# Side-chain substitutions in a minibinder against ribosomal protein L30

This site on bacterial 50S ribosomal protein L30 is mostly loop, rich in lysine and arginine, with only scattered hydrophobic side chains. A binder has to accommodate that positive charge, pair with exposed backbone groups and find something to pack against, and every polar contact competes with water. Nothing here was measured at the bench: the structures and all effects on binding are model predictions.

Target sequence: MLRIKLVKSPIGQNPKNRATTQALGLRKISQVIEKEDTPSVRGMVHAIHHMLQVWDGETLIHDGTKVRKKATRKGRKPSEKRGADK

Starting binder, 85 residues: SDEEEYRFFLRVYREFRRRFPELTRDYLGDIFDLIRGGLDEGLSEDEIYRKTLNWVEKNYEFDIEDEEAHREIFRRFYRFLLRNQ

In the starting model, binder helix 2 lay along target Lys8 to Gln13 and Lys28 to Ile29. Binder Phe9 and Phe32 packed against target Ile11, and binder Leu34 and Trp55 against target Ile29. Binder loops also reached the target's basic tail, around Lys69 to Gly75. Each mutant was built on the running best and compared with it. All substitutions are in the binder.

## Asp33→Asn and Gly37→Asn

Predicted affinity fell with this helix 2 pair, and the starting design stayed. Asp33 had hydrogen-bonded to target Ser9 and packed against Ser9 and Ile29, while Gly37 had no steady contact. The mutant could not be placed reliably. Removing a negative charge near a basic surface may have hurt, but there were no new contacts to test that idea against.

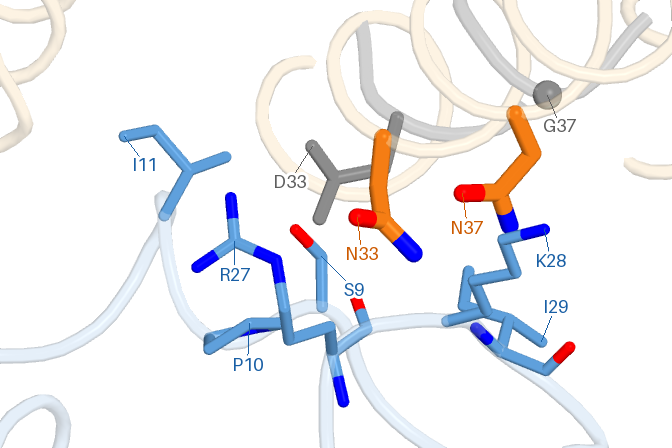
Asp33→Asn and Gly37→Asn near target Ser9, Arg27, Lys28 and Ile29, with old side chains gray, new ones orange and target residues blue. Only one of the repeated predictions is pictured each time, with dashes for its possible hydrogen bonds; only those that persist from model to model count as bonds in the text.

## Asp26→Gln and Ile35→Ala

The modelled interaction got stronger, making this the running best. In helix 2, Asp26 had formed a salt bridge with target Lys8 and a hydrogen bond to Gln13. Gln26 gave up the salt bridge but kept that hydrogen bond and the packing on Lys8, while also reaching target Gly12 and the Ser9 backbone. A longer amide that both donates and accepts hydrogen bonds plausibly suits this loop. Position 35 had no steady contact either way, though an indirect contribution remains possible.

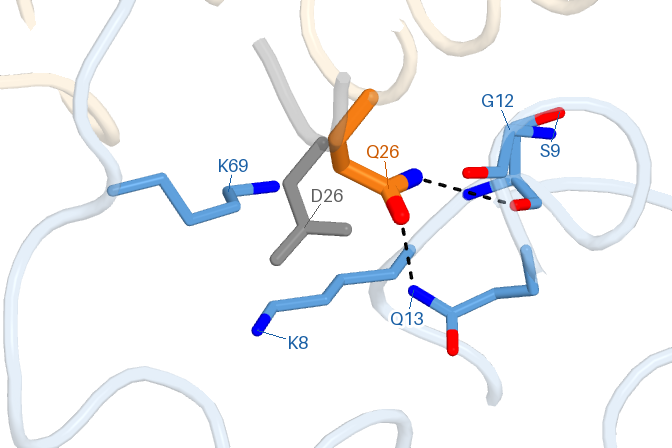
Asp26→Gln beside target Lys8, Ser9, Gly12 and Gln13.

## Gln26→Asp and Asp30→Ser

This mutant scored far below the running best in predicted affinity and was dropped. It reversed the substitution at 26 and replaced Asp30, which had hydrogen-bonded to the target's Ser9 backbone, packed on Ile29 and paired with Lys69. No dependable pose emerged. Serine is shorter and uncharged, so both residues gripping the Ser9 backbone may have been compromised together.

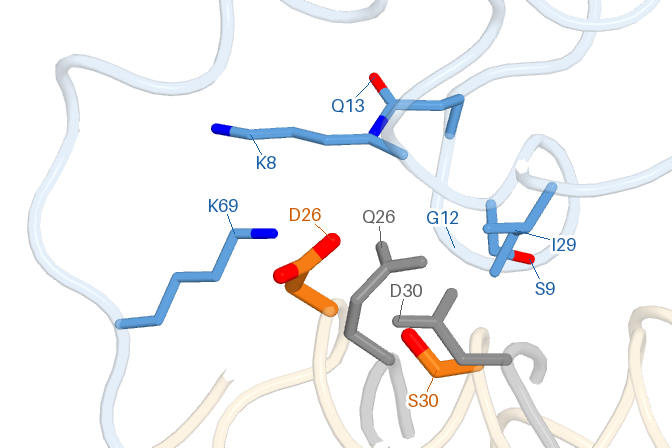
Gln26→Asp and Asp30→Ser with target Lys8, Ser9, Gln13, Ile29 and Lys69.

## Asp33→Glu and Glu61→Asp

Predicted affinity dropped sharply, although both substitutions conserved charge. Asp33 had fitted against target Ser9 and Ile29, and loop residue Glu61 had made a backbone-to-backbone hydrogen bond with target Lys69. The discarded mutant's position was uncertain. An extra methylene at 33 may crowd that spot, but the shortening at 61 was not tested separately.

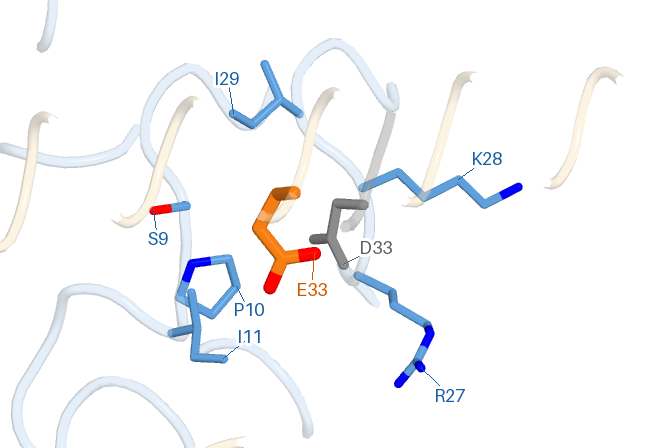
Asp33→Glu among target Ser9, Arg27, Lys28 and Ile29.

## Glu22→Val, Gly29→Ser and Glu57→Leu

These gave a large predicted loss and were not kept. All had made hydrogen bonds through their backbones: Glu22 to target Arg73, Gly29 to Ser9 and Glu57 to Arg68. The model found no convincing arrangement afterwards. Glycine allows a helix to approach closely, so serine could have obstructed it, though losing acidic side chains near the basic tail is another candidate.

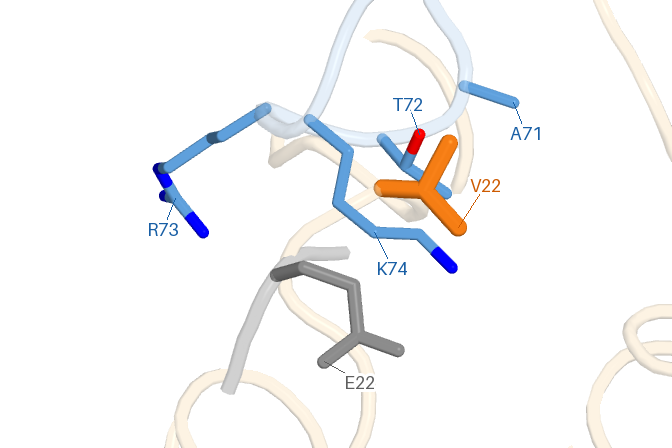
Glu22→Val laid onto the earlier design's pose, beside target Thr72, Arg73 and Lys74.

## Arg17→Trp, Tyr27→Phe and Asn59→Glu

The modelled interaction became much weaker, leaving the running best unchanged. Arg17, in helix 1, had sat near the like-charged target Arg73. Tyr27 had packed on target Ala71, and Asn59 had paired backbones with target Lys69. Removing a repulsion and adding an acid might look helpful, but the mutant had no trustworthy pose, and the old contacts do not explain the loss.

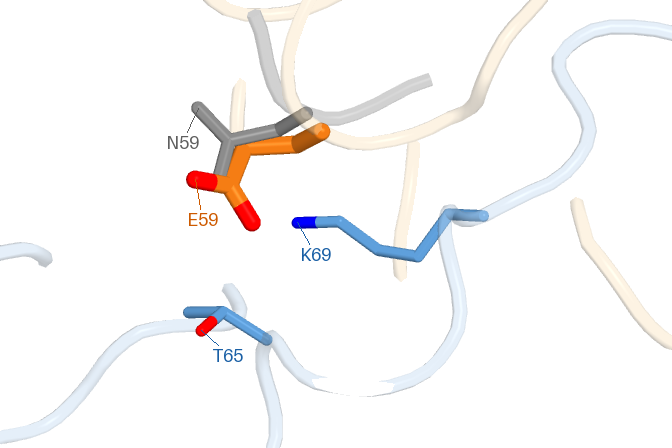
Asn59→Glu overlaid on the earlier design's pose, near target Thr65 and Lys69.

## Glu5→Asp, Asp33→Asn and Gly37→Asn

Predicted affinity rose, and all three were carried forward. Asn33 kept the packing on target Ser9 and Ile29 and hydrogen-bonded to Ser9 and the backbones of Arg27 and Ile29. Unlike aspartate, its amide can donate to backbone carbonyls. Asn37 gained packing on target Lys28, while position 5 only grazed the target before and after. Binder Glu3 also picked up a salt bridge with target Arg18.

The same asparagine pair had lowered predicted affinity in the first mutant. Its effect therefore seems to depend on context, here Gln26, Ala35 and Asp5.

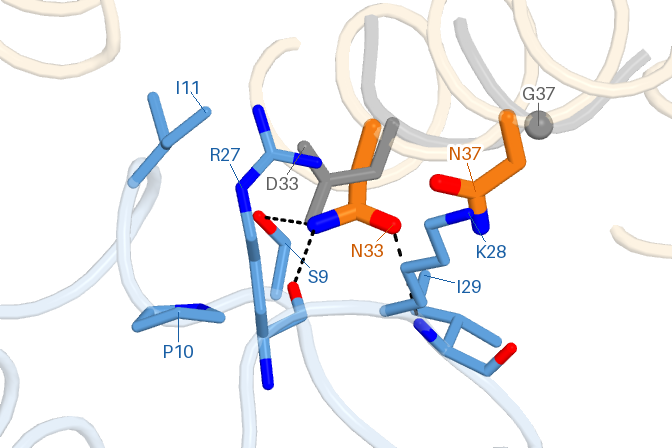
Asp33→Asn and Gly37→Asn next to target Ser9, Arg27, Lys28 and Ile29.

## Arg25→Met and Phe62→Glu

Predicted affinity was far lower, so neither was retained. Arg25, in helix 2, had hydrogen-bonded to the backbone of target Ile11, Gly12 and Gln13, whereas loop residue Phe62 had no steady contact. The mutant's placement was unresolved. Methionine offers length but no side-chain donors, making lost backbone recognition the likelier cause.

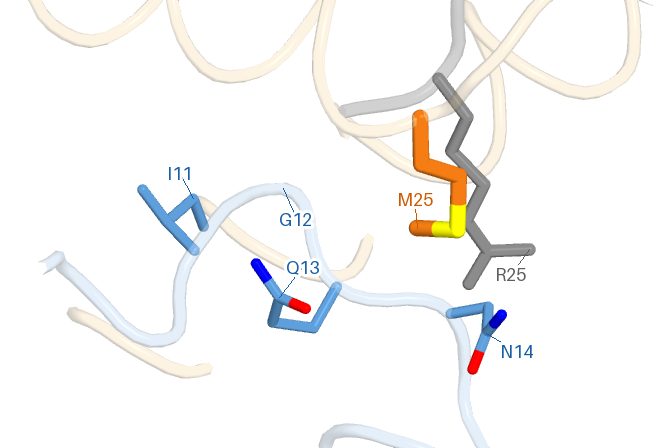
Arg25→Met alongside target Ile11, Gly12, Gln13 and Asn14.

## Tyr27→Phe and Asn33→Gln

A large predicted loss ruled out this pair, even though most contacts survived. Phe27 still packed on target Ala71. Gln33 still reached the Arg27 and Ile29 backbones and added packing on Lys28, but lost the hydrogen bond to target Ser9. Binder Arg25 also lost its bond to the target's Gln13 backbone, and binder Tyr13 its bond to Arg73. A longer residue at 33 may have nudged the helix, although the missing tyrosine hydroxyl could also matter.

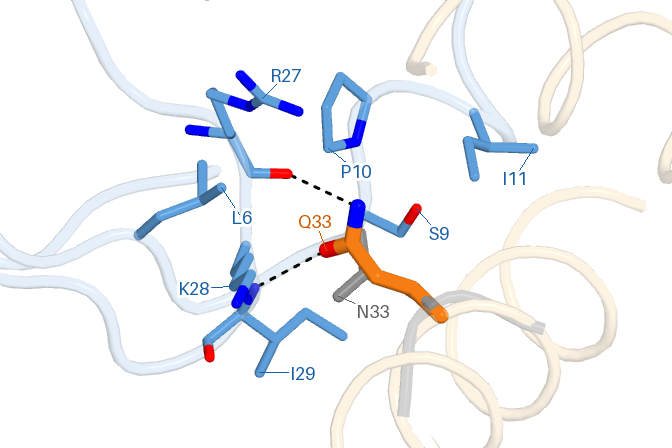
Asn33→Gln with target Ser9, Arg27, Lys28 and Ile29.

## Asp40→Glu, Lys51→Arg and Phe62→Glu

In predicted affinity this mutant scored above the running best and replaced it. Glu40 preserved the salt bridges that Asp40 had made from helix 2 to target Arg27 and Lys28. Position 51, in helix 3, still had no steady contact. Glu62 gained hydrogen bonds to the side chain and backbone of target Thr72, which may account for the gain. Its presence here also points toward Met25 as the trouble in their earlier pairing.

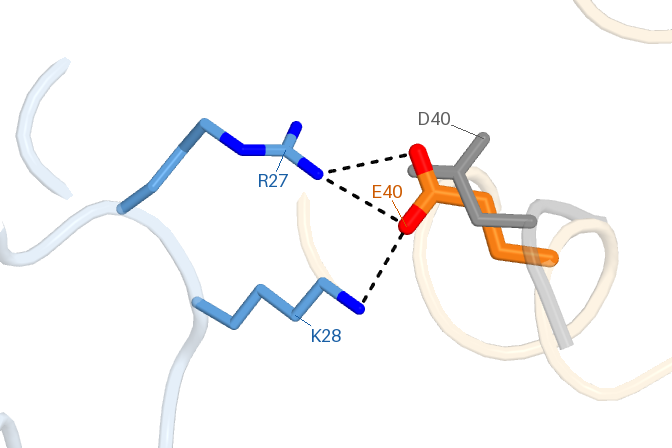
Asp40→Glu facing target Arg27 and Lys28.

## Lys58→Glu, Glu61→Pro and Glu62→Pro

Predicted affinity fell steeply, and the set was rejected. The Lys58 backbone had bonded to target Arg68, Glu61 had packed on Arg68 and Lys70 and paired backbones with Lys69, and Glu62 had held Thr72. No reliable complex was obtained. Proline lacks a backbone NH and restricts the chain, so consecutive prolines may have distorted this loop.

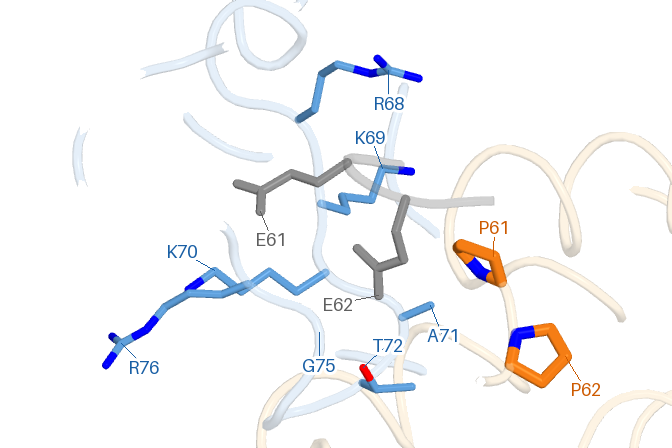
Glu61→Pro and Glu62→Pro superimposed on the earlier design's pose, along target Arg68 to Thr72.

## Glu22→Asp, Arg25→Met and Asn33→Asp

The modelled interaction got weaker, and the running best stood. Asp22 kept its backbone bond to target Arg73. Met25 still packed on target Gly12 but lost arginine's bonds to the Ile11 and Gln13 backbones. Asp33 hydrogen-bonded to target Ser9 but lost the packing on Ile29 and the bonds to the Arg27 and Ile29 backbones. The pattern suggests that side-chain donors at 25 and 33 were worth more than extra negative charge.

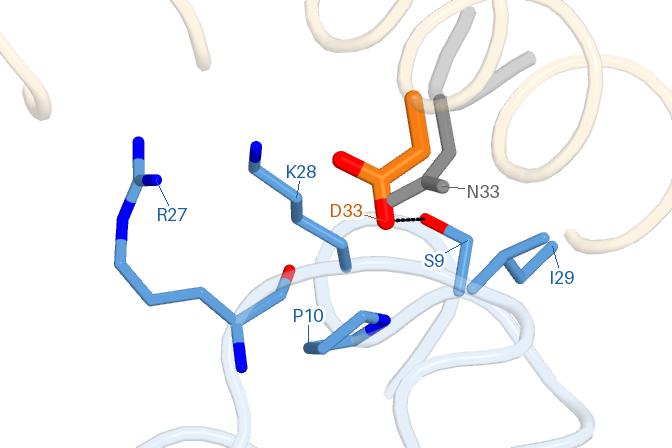
Asn33→Asp close to target Ser9, Arg27, Lys28 and Ile29.

## Tyr6→His, Arg17→Phe and Glu22→Ser

This combination brought a large predicted loss and was set aside. Tyr6, in helix 1, had packed on target Ile11 and Arg18, and Glu22 on target Thr72 and Lys74. The mutant had no well-defined pose. The smaller histidine and serine may cover those surfaces poorly, and replacing Arg17 with an aromatic residue again gave no evident compensation.

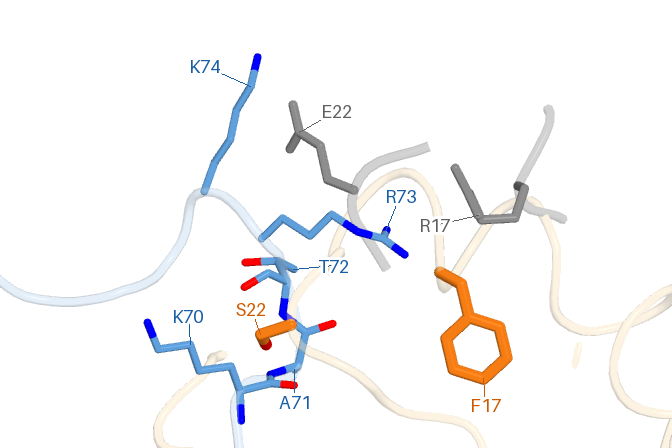
Glu22→Ser and Arg17→Phe placed on the earlier design's pose, by target Lys70 to Lys74.

## Glu61→Val and Glu62→Arg

Predicted affinity was much lower, and both glutamates stayed. They had lain along the target's Arg68 to Thr72 stretch, and without them the model could not settle on an arrangement. Removing both acids while adding a positive charge plausibly set up repulsion with that basic segment.

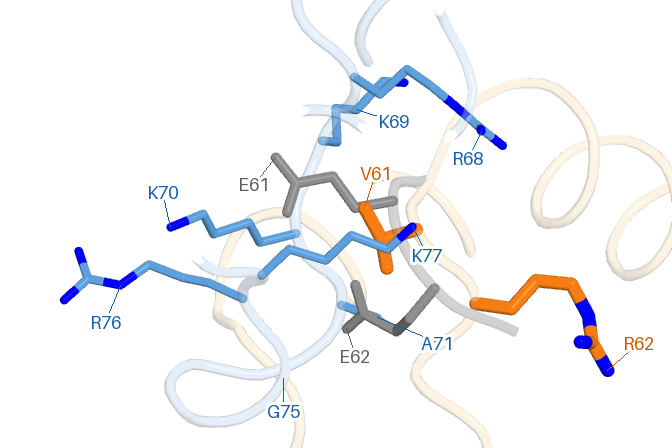
Glu61→Val and Glu62→Arg mapped onto the earlier design's pose, near target Arg68, Lys69, Lys70 and Ala71.

## Leu23→Ile and Tyr27→Asp

The modelled interaction weakened greatly, and this mutant was abandoned. The Leu23 backbone had bonded to target Arg73, and Tyr27 had packed on target Ala71. The new pose was too uncertain to interpret. Aspartate is a poor replacement for a ring against a methyl group, though branching at 23 could also have disturbed the binder's loop.

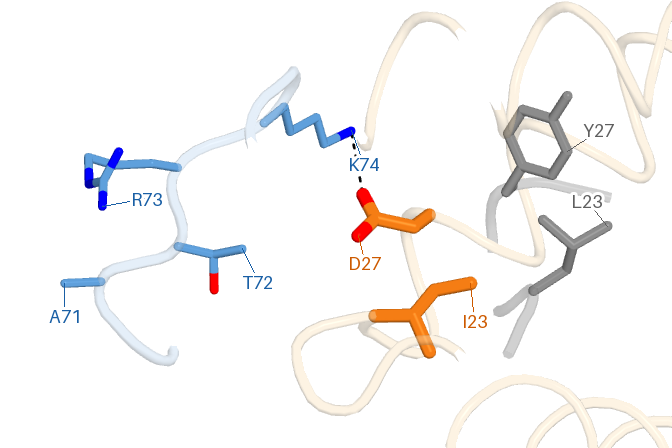
Tyr27→Asp and Leu23→Ile beside target Ala71, Thr72 and Arg73.

## Thr24→Ser and Glu61→Pro

Predicted affinity rose, and both loop substitutions were kept. Thr24 had bonded to the backbone of target Lys70 and Ala71 and packed along Ala71 to Arg73, while Glu61 had engaged Arg68 to Lys70. Neither replacement touched the target steadily. The pose shifted, binder Tyr6 gained a hydrogen bond to target Arg18, and other contacts were lost, including binder Tyr13 and Pro21 with target Arg73.

Releasing the tail may have let the helices seat better, but the contacts alone do not explain the gain. Pro61 was evidently tolerated in this setting, without Glu58 and Pro62.

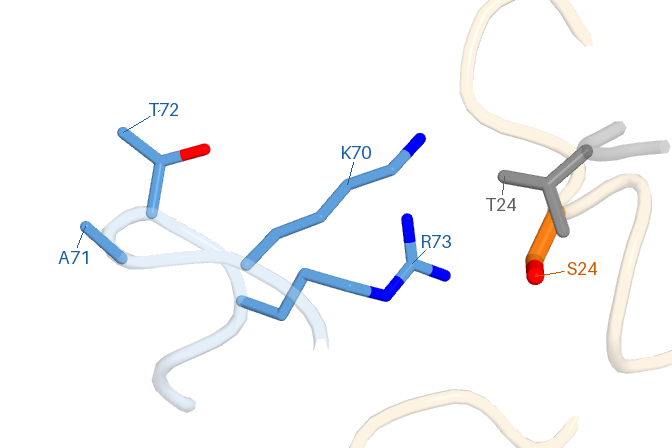
Thr24→Ser near target Lys70, Ala71, Thr72 and Arg73.

## The overall best design

The Thr24→Ser, Glu61→Pro mutant was the overall best, with a confidently modelled interface and far higher predicted affinity than the start. It also carried Glu5→Asp, Asp26→Gln, Asp33→Asn, Ile35→Ala, Gly37→Asn, Asp40→Glu, Lys51→Arg and Phe62→Glu.

Final sequence: SDEEDYRFFLRVYREFRRRFPELSRQYLGDIFNLARNGLEEGLSEDEIYRRTLNWVEKNYPEDIEDEEAHREIFRRFYRFLLRNQ

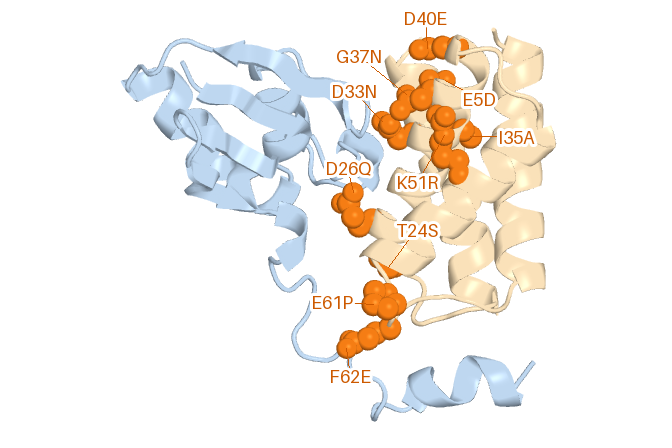
The whole final complex, with the target pale blue, the binder pale orange and side chains that differ from the start as orange spheres.

## What this target wants from a binder

The predictions favor an interface built on binder helix 2, with side chains that hydrogen-bond to the target's loop backbone. That means Arg25 at target Gly12, Gln26 and Asp30 at Ser9, and, in this background, Asn33 at Arg27 and Ile29. Binder Gly29 lies close enough to bond to target Ser9 through its own backbone.

Around these, the models retain hydrophobic packing: binder Tyr6, Phe9 and Phe32 on target Ile11, and binder Leu34 and Trp55 on Ile29. They favor acids at the edge, with binder Asp2 pairing with target Arg27 and binder Glu40 with Arg27 and Lys28, while binder Asn37 packs on Lys28. The best design needed no steady contact with the basic tail.

The predictions argue against removing the donors at binder position 25, lengthening 33, enlarging 29, shrinking 6 or 30, replacing Tyr27, or putting a positive charge at 62. Each of these was tried only alongside other substitutions, so the individual warnings are inferences. Above all, the predictions favor matching side-chain length and hydrogen bonding to the target's loops over simply adding negative charge.